# Tuning a nanobody against an RNA 2',3'-cyclic phosphodiesterase

The target is RNA 2',3'-cyclic phosphodiesterase from unclassified Candidatus Micrarchaeota.

Target sequence: MMLFFAVELPDEVRERIFEAGRELEGKGISLVKKENLHITLKFIGEKSEHDAREIIKKASEISFESFSVRVVGVGAFPNERNARVIWVGAQADGLGELAHKIEEALEMEKEKFVGHITVARVKARVDLSEFFEKNKKAEFGEFLVNAFTLKKSTLSSQGALYENAGEFLREGKGRE

Starting nanobody, numbered sequentially rather than by an antibody scheme: EVQLVESGGGLVQAGGSLRLSCVASGIYLGSPNMAWYRQPPGNERDWVATIYYVETFYADSVKGRFTVSRDNAKNTLYLQMNSLEPEDTATYYCWDPINNIWGQGTLVTVSS

Structure prediction before any mutation:
């Protein structure tokens, strides 16, 4: 099963992002479904059911303090001129800190973290300079993070299907 | 102090193949996003291919001929180049946009 850790978005933030992305429709661009919008903390990859249970056990021991995320701005990978992934920015030191706690708990190699929310994928070359200029300082909201999830991704005829494989709440007391 | 080092360039005849490697040195924080660019002689650096987690994307000029991949255990990014054409002659660079690191480049020359 294909696994990744994520922070879920409040409905209000999902709506604002989705609405901003609607102008991209019909330009050789595939929009991420509103219910699939998320912030990836750590990509895990293909795992067996046994390994997934071990991952959940280790992640359940993580504790963290709640933190706010500011959802602002747009950009692209690899760059705006050759956009293939269109994203919205997710700003908080707490996101990177949580990603690194996951890395430590799973004994994974550390990666540099940049918070983002994938909004769309570009299938054909298109000039998006007006979209990027219009939205480069757009605000999509701010919200409190007090949980993270383990997501399971499967491919279907309708695109990616995400299911929750685990949910992890903060602990106000820290560790045992 | 982290450097990306490309290798595998050289002279090849049209229709031939090369495999480029990009290896990180020093203490390197990996990135889920990495790319290949190329700079033809006398021209600007152009995007070639990107790997984004498990997804791959290609410039139209190389789609179907080039394949980007990586081996996370070796901190190595690859570019398999098949059916090479003289227009593919360039210095090839790997790019990590998250760490803001470019490689030094490896020259590929395709002769007719």
């Amino acid at each position: 099963m294909m696994l990744f850790f994520a922070v879920e978005l409040p409905d209000e933030v999902r709506e604002r992002i989705f609405e901003a992305g609607r102008e991209l429709e019909g330009k050789g661009i595939s929009l991420v479904k509103k219910e699939n919008l998320h912030i990836t903390l750590k990509f895990i990859g293909e795992k067996s059911e046994h390994d997934a249970r071990e991952i959940i056990k280790k992640a359940s021991e993580i504790s963290f303090e709640s933190f706010s995320v500011r959802v602002v701005g747009v950009g692209a990978f690899p760059n705006e001129r050759n956009a293939r992934v269109i994203w919205v920015g997710a700003q908080a030191d707490g996101l990177g800190e949580l990603a690194h706690k996951i890395e430590e708990a799973l004994e994974m190699e550390k990666e540099k973290f940049v918070g983002h929310i994938t909004v769309a994928r570009v299938k054909a070359r298109v000039d998006l300079s007006e979209f990027f200029e219009k939205n480069k300082k757009a605000e999509f909201g701010e919200f409190l993070v007090n949980a993270f999830t383990l997501k399971k991704s499967t491919l279907s005829s309708q695109g990616a299907l995400y299911e929750n494989a685990g949910e992890f709440l903060r602990e106000g007391k820290g560790r045992e | 102090e982290v450097q990306l080092v490309e290798s595998g360039g050289g002279l090849v005849q049209a229709g031939g193949s090369l495999r480029l490697s990009c290896v990180a040195s020093g203490i390197y924080l990996g990135s889920p996003n990495m790319a290949w660019y190329r700079q033809p002689p006398g021209n600007e650096r152009d995007w070639v291919a990107t790997i984004y987690y498990v997804e791959t994307f290609y410039a139209d000029s190389v789609k179907g001929r080039f394949t980007v991949s990586r081996d996370n255990a070796k901190n190595t990014l690859y570019l398999q180049m098949n059916s090479l054409e003289p227009e593919d002659t360039a210095t090839y660079y790997c790019w990590d946009p998250i760490n803001n690191i470019w490689g030094q480049g490896t020259l590929v020359t395709v002769s007719s």

Every structure and every change in binding described here is a computer prediction, and none has been measured.

## CDR2 and the neighbouring CDR1

The first trial, V54I in CDR2, leaves predicted binding essentially unchanged. The binder's Val54 rests against the target's Phe43, and isoleucine, one carbon larger, also reaches the target's Met2. The extra contact brings no clear advantage, so the starting design remains the baseline.

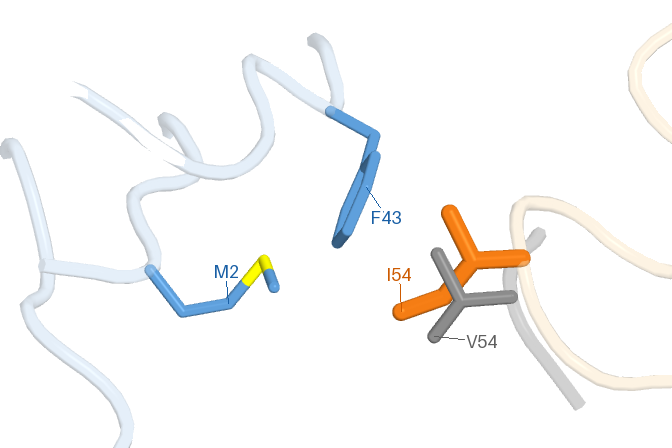
V54I beside the target's Met2 and Phe43, with the old side chain in gray, the new one in orange and target residues in blue. Here and below, any dashes link polar atoms that lie close in one sampled model; only those that persist from model to model count as bonds in the text.

T50R, also in CDR2, is predicted to diminish binding sharply. The binder's Thr50 only grazes the target's Pro78, and with arginine in its place the nanobody cannot be positioned reliably. A long, charged side chain probably fits poorly beside this nonpolar ring. Threonine stays.

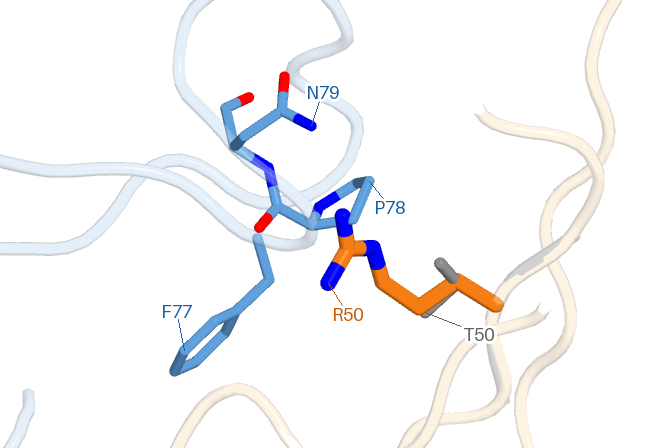
T50R laid onto the baseline pose, near the target's Phe77, Pro78 and Asn79.

P32K+Y52N, spanning CDR1 and CDR2, comes out far behind in the prediction and is dropped. In the baseline, the binder's Pro32 just brushes the target's Glu111, whereas its Tyr52 lies against the target's Phe77, Val85 and His116 and hydrogen bonds to His116 and Thr118. The variant has no dependable pose, and this trial cannot divide the blame.

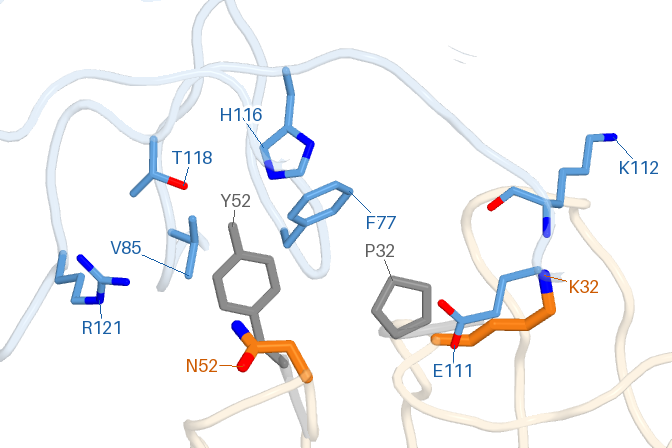
P32K+Y52N laid onto the baseline pose, with target residues including Phe77, Glu111, His116 and Thr118.

Y52N alone is also predicted to diminish binding greatly, so it is enough to account for the previous loss, leaving the effect of P32K unknown. The nanobody's placement is again uncertain. Asparagine can form hydrogen bonds, but it likely lacks both the reach to the target's Thr118 and the broad face that covers Phe77 and Val85. The baseline keeps its tyrosine.

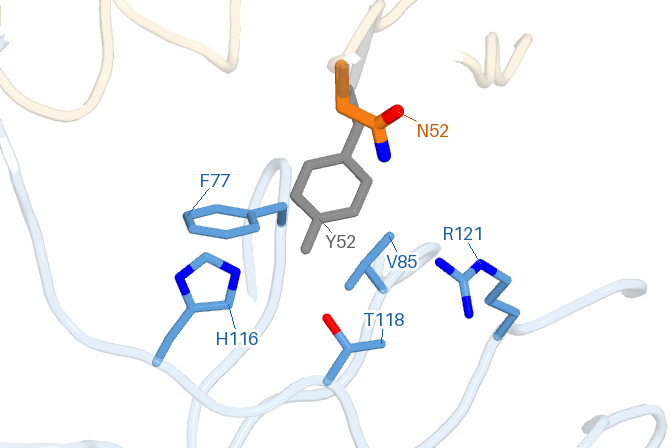
Y52N laid onto the baseline pose, among the target's Phe77, Val85, His116, Thr118 and Arg121.

N33G in CDR1 is predicted to boost binding substantially and becomes the new baseline. The binder's Asn33 presses on the target's Phe77, while glycine hardly meets it. The pose shifts: the binder's Pro32 now lies on Phe77, its Tyr28 meets the target's Glu109, and its Ser31 gains a backbone hydrogen bond with the target's Glu111. Contacts from the binder's Trp47 and Asn99 to the target's Pro78 and Lys112, respectively, disappear. Removing a polar side chain from beside the aromatic ring may let the whole loop settle more comfortably.

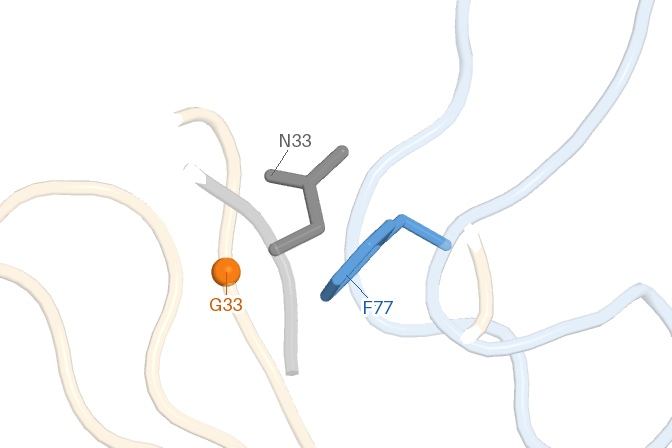
N33G next to the target's Phe77.

## Around the target's Phe77

Y52L+P97V, in CDR2 and CDR3, comes out far behind this baseline in the prediction and is discarded. The binder's Leu52 still touches the target's Phe77 and Val85, and its Val97 covers the target's Phe77 and Pro78 as proline does. However, leucine cannot make tyrosine's hydrogen bonds to the target's His116 and Thr118, and the newly gained CDR1 contacts give way to others. The missing hydroxyl is a plausible cause, though losing proline's rigidity could matter too.

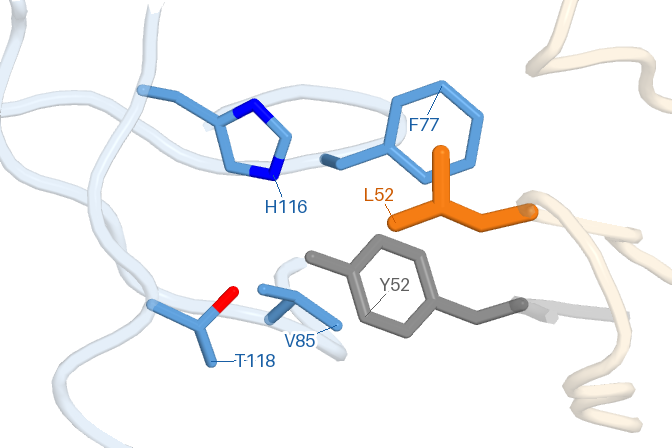
Y52L with the target's Phe77, Val85, His116 and Thr118.

I98V in CDR3 comes out level in the prediction. Both side chains sit against the target's Lys112 and Val114, and the backbone hydrogen bond with Lys112 survives. Valine shares isoleucine's branching next to the backbone, which may be enough here. The baseline retains Ile98.

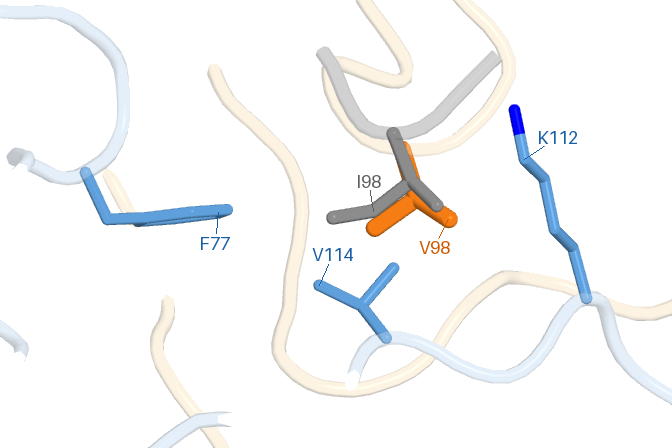
I98V near the target's Phe77, Lys112 and Val114.

L29I+T50V is predicted to boost binding, and both substitutions join the baseline. Position 29, in CDR1, has no lasting contact with either side chain. The binder's Thr50 by now lies against the target's Phe77 and Pro78, and valine adds Arg84. Elsewhere, the binder's Ile98 reaches Phe77, and its framework residues Glu44 and Asp46 form salt bridges with the target's Arg81 and Arg125. Trading a hydroxyl for a methyl group should suit this nonpolar patch, but an indirect contribution from L29I cannot be excluded.

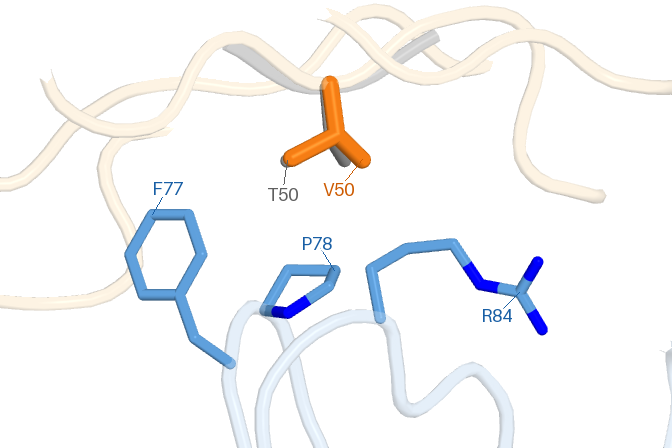
T50V beside the target's Phe77, Pro78 and Arg84.

The CDR2 pair V50T+V54G is predicted to diminish binding steeply, so both valines stay. Threonine at binder position 50 keeps the target's Phe77 but lets go of Pro78 and Arg84, while glycine at 54 scarcely reaches the target's Phe43. The backbone hydrogen bond between the binder's Ile98 and the target's Lys112 also goes. Thinning two hydrophobic contacts at once is a likely explanation, with the share of each unknown.

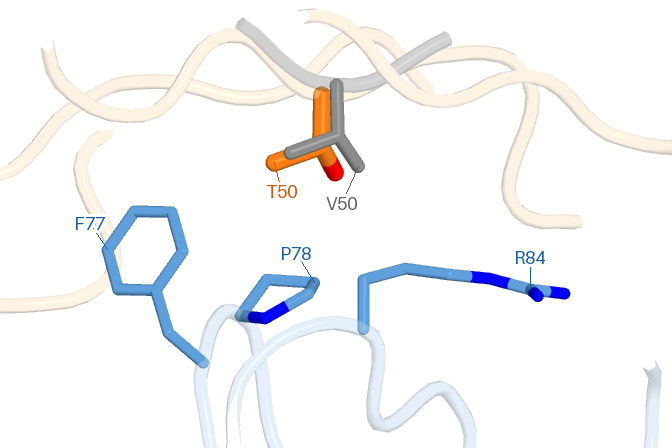
V50T with the target's Phe77, Pro78 and Arg84.

## Aromatic side chains and charged partners

Y28R+Y53H, in CDR1 and CDR2, comes out behind in the prediction and is not kept. The binder's Tyr28 lies along the target's Glu109 and Glu111, and arginine replaces that packing with a salt bridge to Glu109. Histidine at binder position 53 preserves tyrosine's hydrogen bond to the target's His116 but loses its contact with Phe43. The new charge pair apparently does not make up for these and other lost contacts.

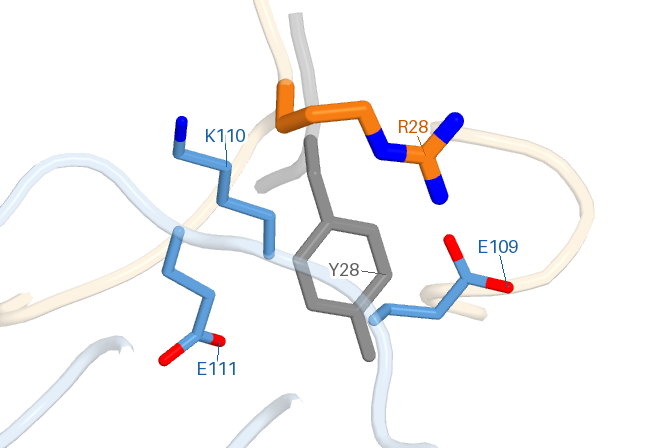
Y28R alongside the target's Glu109, Lys110 and Glu111.

F57N in CDR2 is predicted to diminish binding by a wide margin. The binder's Phe57 leans on the target's Arg84 and Val85, whereas asparagine finds no consistent partner, and some CDR1 contacts fall away too. Arginine offers a hydrocarbon stem and a flat charged tip, both good company for an aromatic ring, which may be why a small polar residue serves poorly. Phenylalanine remains.

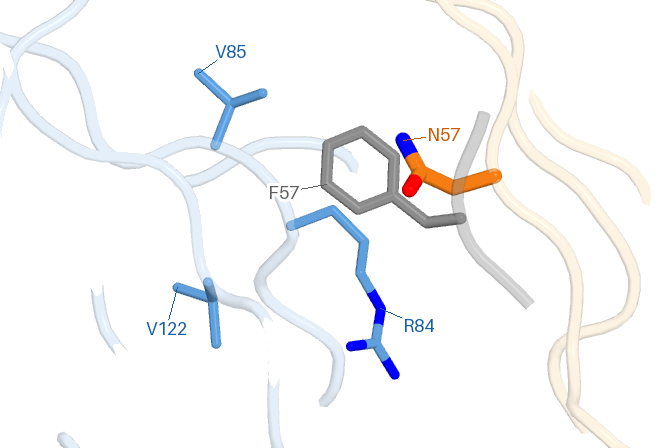
F57N near the target's Arg84, Val85 and Val122.

E55D, also in CDR2, comes out ahead in the prediction and is carried forward. Glutamate and aspartate both nestle against the target's Arg121 and form a salt bridge with it. Elsewhere, the binder's Tyr52 gains packing against the target's Thr118, while its Asp46 loses the bridge to the target's Arg125. The shorter acid may draw the loop closer, but the contacts do not clearly explain the gain.

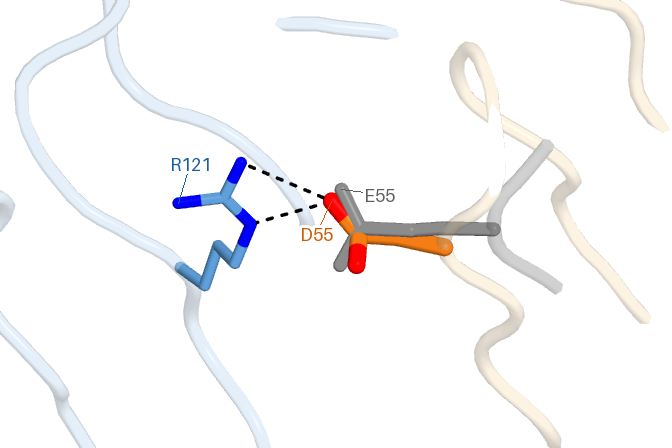
E55D next to the target's Arg121.

With I98F in CDR3, the design falls far behind the updated baseline in the prediction. Isoleucine touches the target's Phe77, Lys112 and Val114. Phenylalanine keeps Phe77 and Val114 and adds His116, but gives up Lys112, backbone hydrogen bond included. The binder's Pro32 also leaves the target's Phe77, suggesting that the bulky ring displaces its neighbours. Isoleucine is retained.

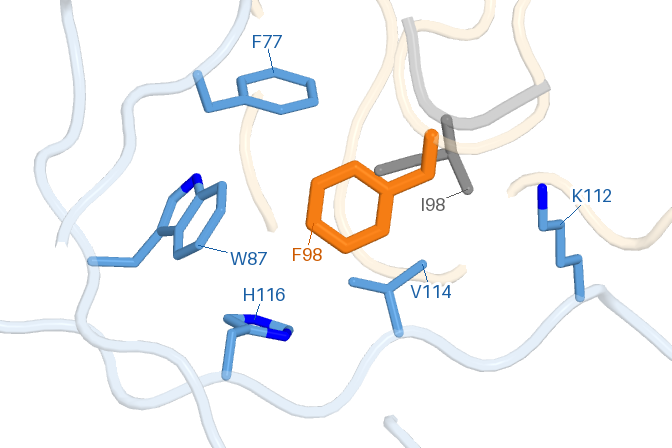
I98F among the target's Phe77, Trp87, Lys112, Val114 and His116.

Y53T in CDR2 is predicted to diminish binding severely and is set aside. The binder's Tyr53 both rests on the target's Phe43 and hydrogen bonds to His116, while threonine holds no stable contact. It still carries a hydroxyl, but probably on too short a side chain to do either job. New hydrogen bonds elsewhere do not rescue the design.

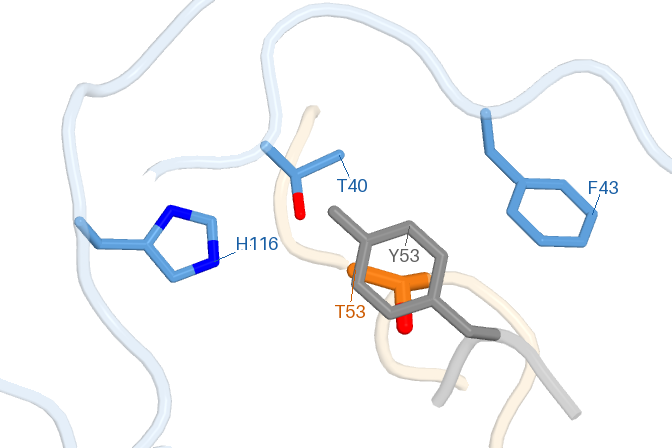
Y53T with the target's Thr40, Phe43 and His116.

F57L also comes out far behind in the prediction. In this baseline, the binder's Phe57 spreads across the target's Arg84, Val85, Arg121, Val122 and Lys123, whereas leucine only skims Arg84 and Val122. The binder's framework Tyr37 loses its hydrogen bonds to the target's Asn79 and Asn82 as well. Together with F57N, this suggests that the site needs the ring's size and flatness, and that hydrophobicity alone is insufficient. The baseline is unchanged.

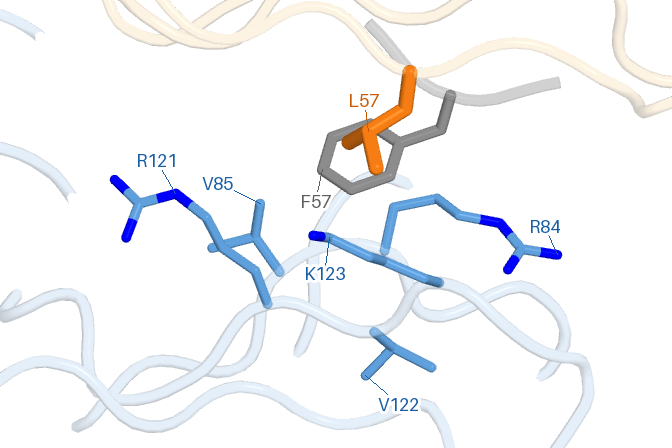
F57L among the target's Arg84, Val85, Arg121, Val122 and Lys123.

## CDR1 and the surface around the target's Phe43

G33R+I98L, in CDR1 and CDR3, is predicted to diminish binding heavily, and neither substitution is kept. Arginine fills out the contact with the target's Phe77 that glycine barely makes, but the binder's Pro32 comes off that ring, and its Tyr28 and Ser31 lose contacts with the target's Glu111. Leucine keeps the target's Val114 and the backbone hydrogen bond with Lys112, yet no longer packs against Phe77 or Lys112. Crowding at binder position 33 would fit the N33G result, though I98L may contribute.

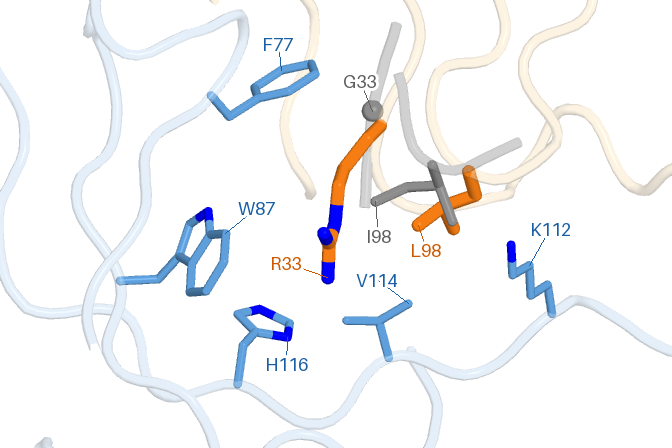
G33R+I98L with the target's Phe77, Trp87, Lys112, Val114 and His116.

V54I, now made on the current baseline, again makes no appreciable difference to predicted binding. The binder's Val54 already reaches the target's Met2 and Phe43, and isoleucine touches the same residues. The extra carbon seems tolerated but unnecessary, and valine stays.

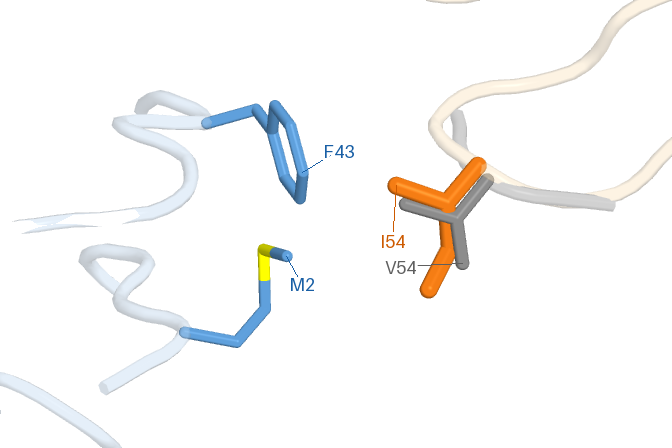
V54I beside the target's Met2 and Phe43.

S31K in CDR1 comes out far behind in the prediction and is dropped. The binder's Ser31 holds the target's Glu111 through both backbone and side-chain hydrogen bonds, while lysine makes only glancing contact despite its complementary charge. The binder's Pro32 also loses the target's Phe77, and its Tyr37 and Trp95 lose the target's Asn79. Serine's short reach may anchor the loop in a way that a long, flexible lysine cannot.

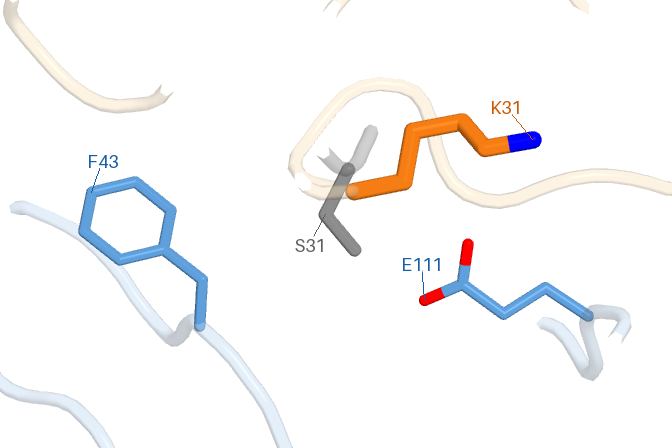
S31K near the target's Phe43 and Glu111.

## The whole interface

The best design overall carries L29I+N33G+T50V+E55D and comes out far ahead of the starting nanobody in the prediction, with a confidently modelled interface.

Final sequence: EVQLVESGGGLVQAGGSLRLSCVASGIYIGSPGMAWYRQPPGNERDWVAVIYYVDTFYADSVKGRFTVSRDNAKNTLYLQMNSLEPEDTATYYCWDPINNIWGQGTLVTVSS

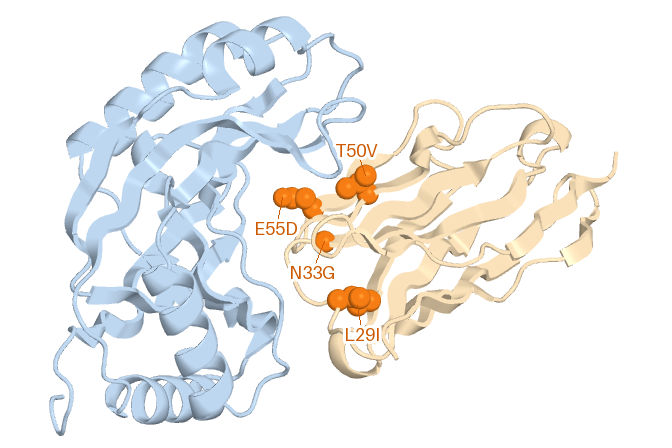
The final complex, with the target in pale blue, the binder in pale orange and the side chains that differ from the start as orange spheres.

The predictions favor a binder whose CDR2 presents three aromatic rings. Tyr52 covers the target's Phe77, Val85 and Trp87 and hydrogen bonds to Thr118. The binder's Tyr53 spans the target's Phe43 and His116, and its Phe57 lies among the target's valines and basic side chains. Around these rings, the favored residues are aspartate at 55, paired with the target's Arg121, and small hydrophobic side chains: valine or isoleucine at 54, and probably valine at 50, whose gain comes together with L29I.

In CDR1, the predictions favor glycine at 33, which appears to let Pro32 settle on the target's Phe77, and serine at 31 for hydrogen bonding to the target's Glu111. In CDR3, they favor isoleucine or valine at 98, with the backbone hydrogen bond to the target's Lys112 intact. The binder's Tyr28 and its framework residues Tyr37, Glu44 and Trp47 add further contacts, though none is tested alone.

In these models, the things to avoid are smaller replacements for the CDR2 rings, a bulky ring at binder position 98, and long positive side chains at 31, 50 and probably 33. Even opposite a glutamate on the target, a close fit appears to count for more than a complementary charge.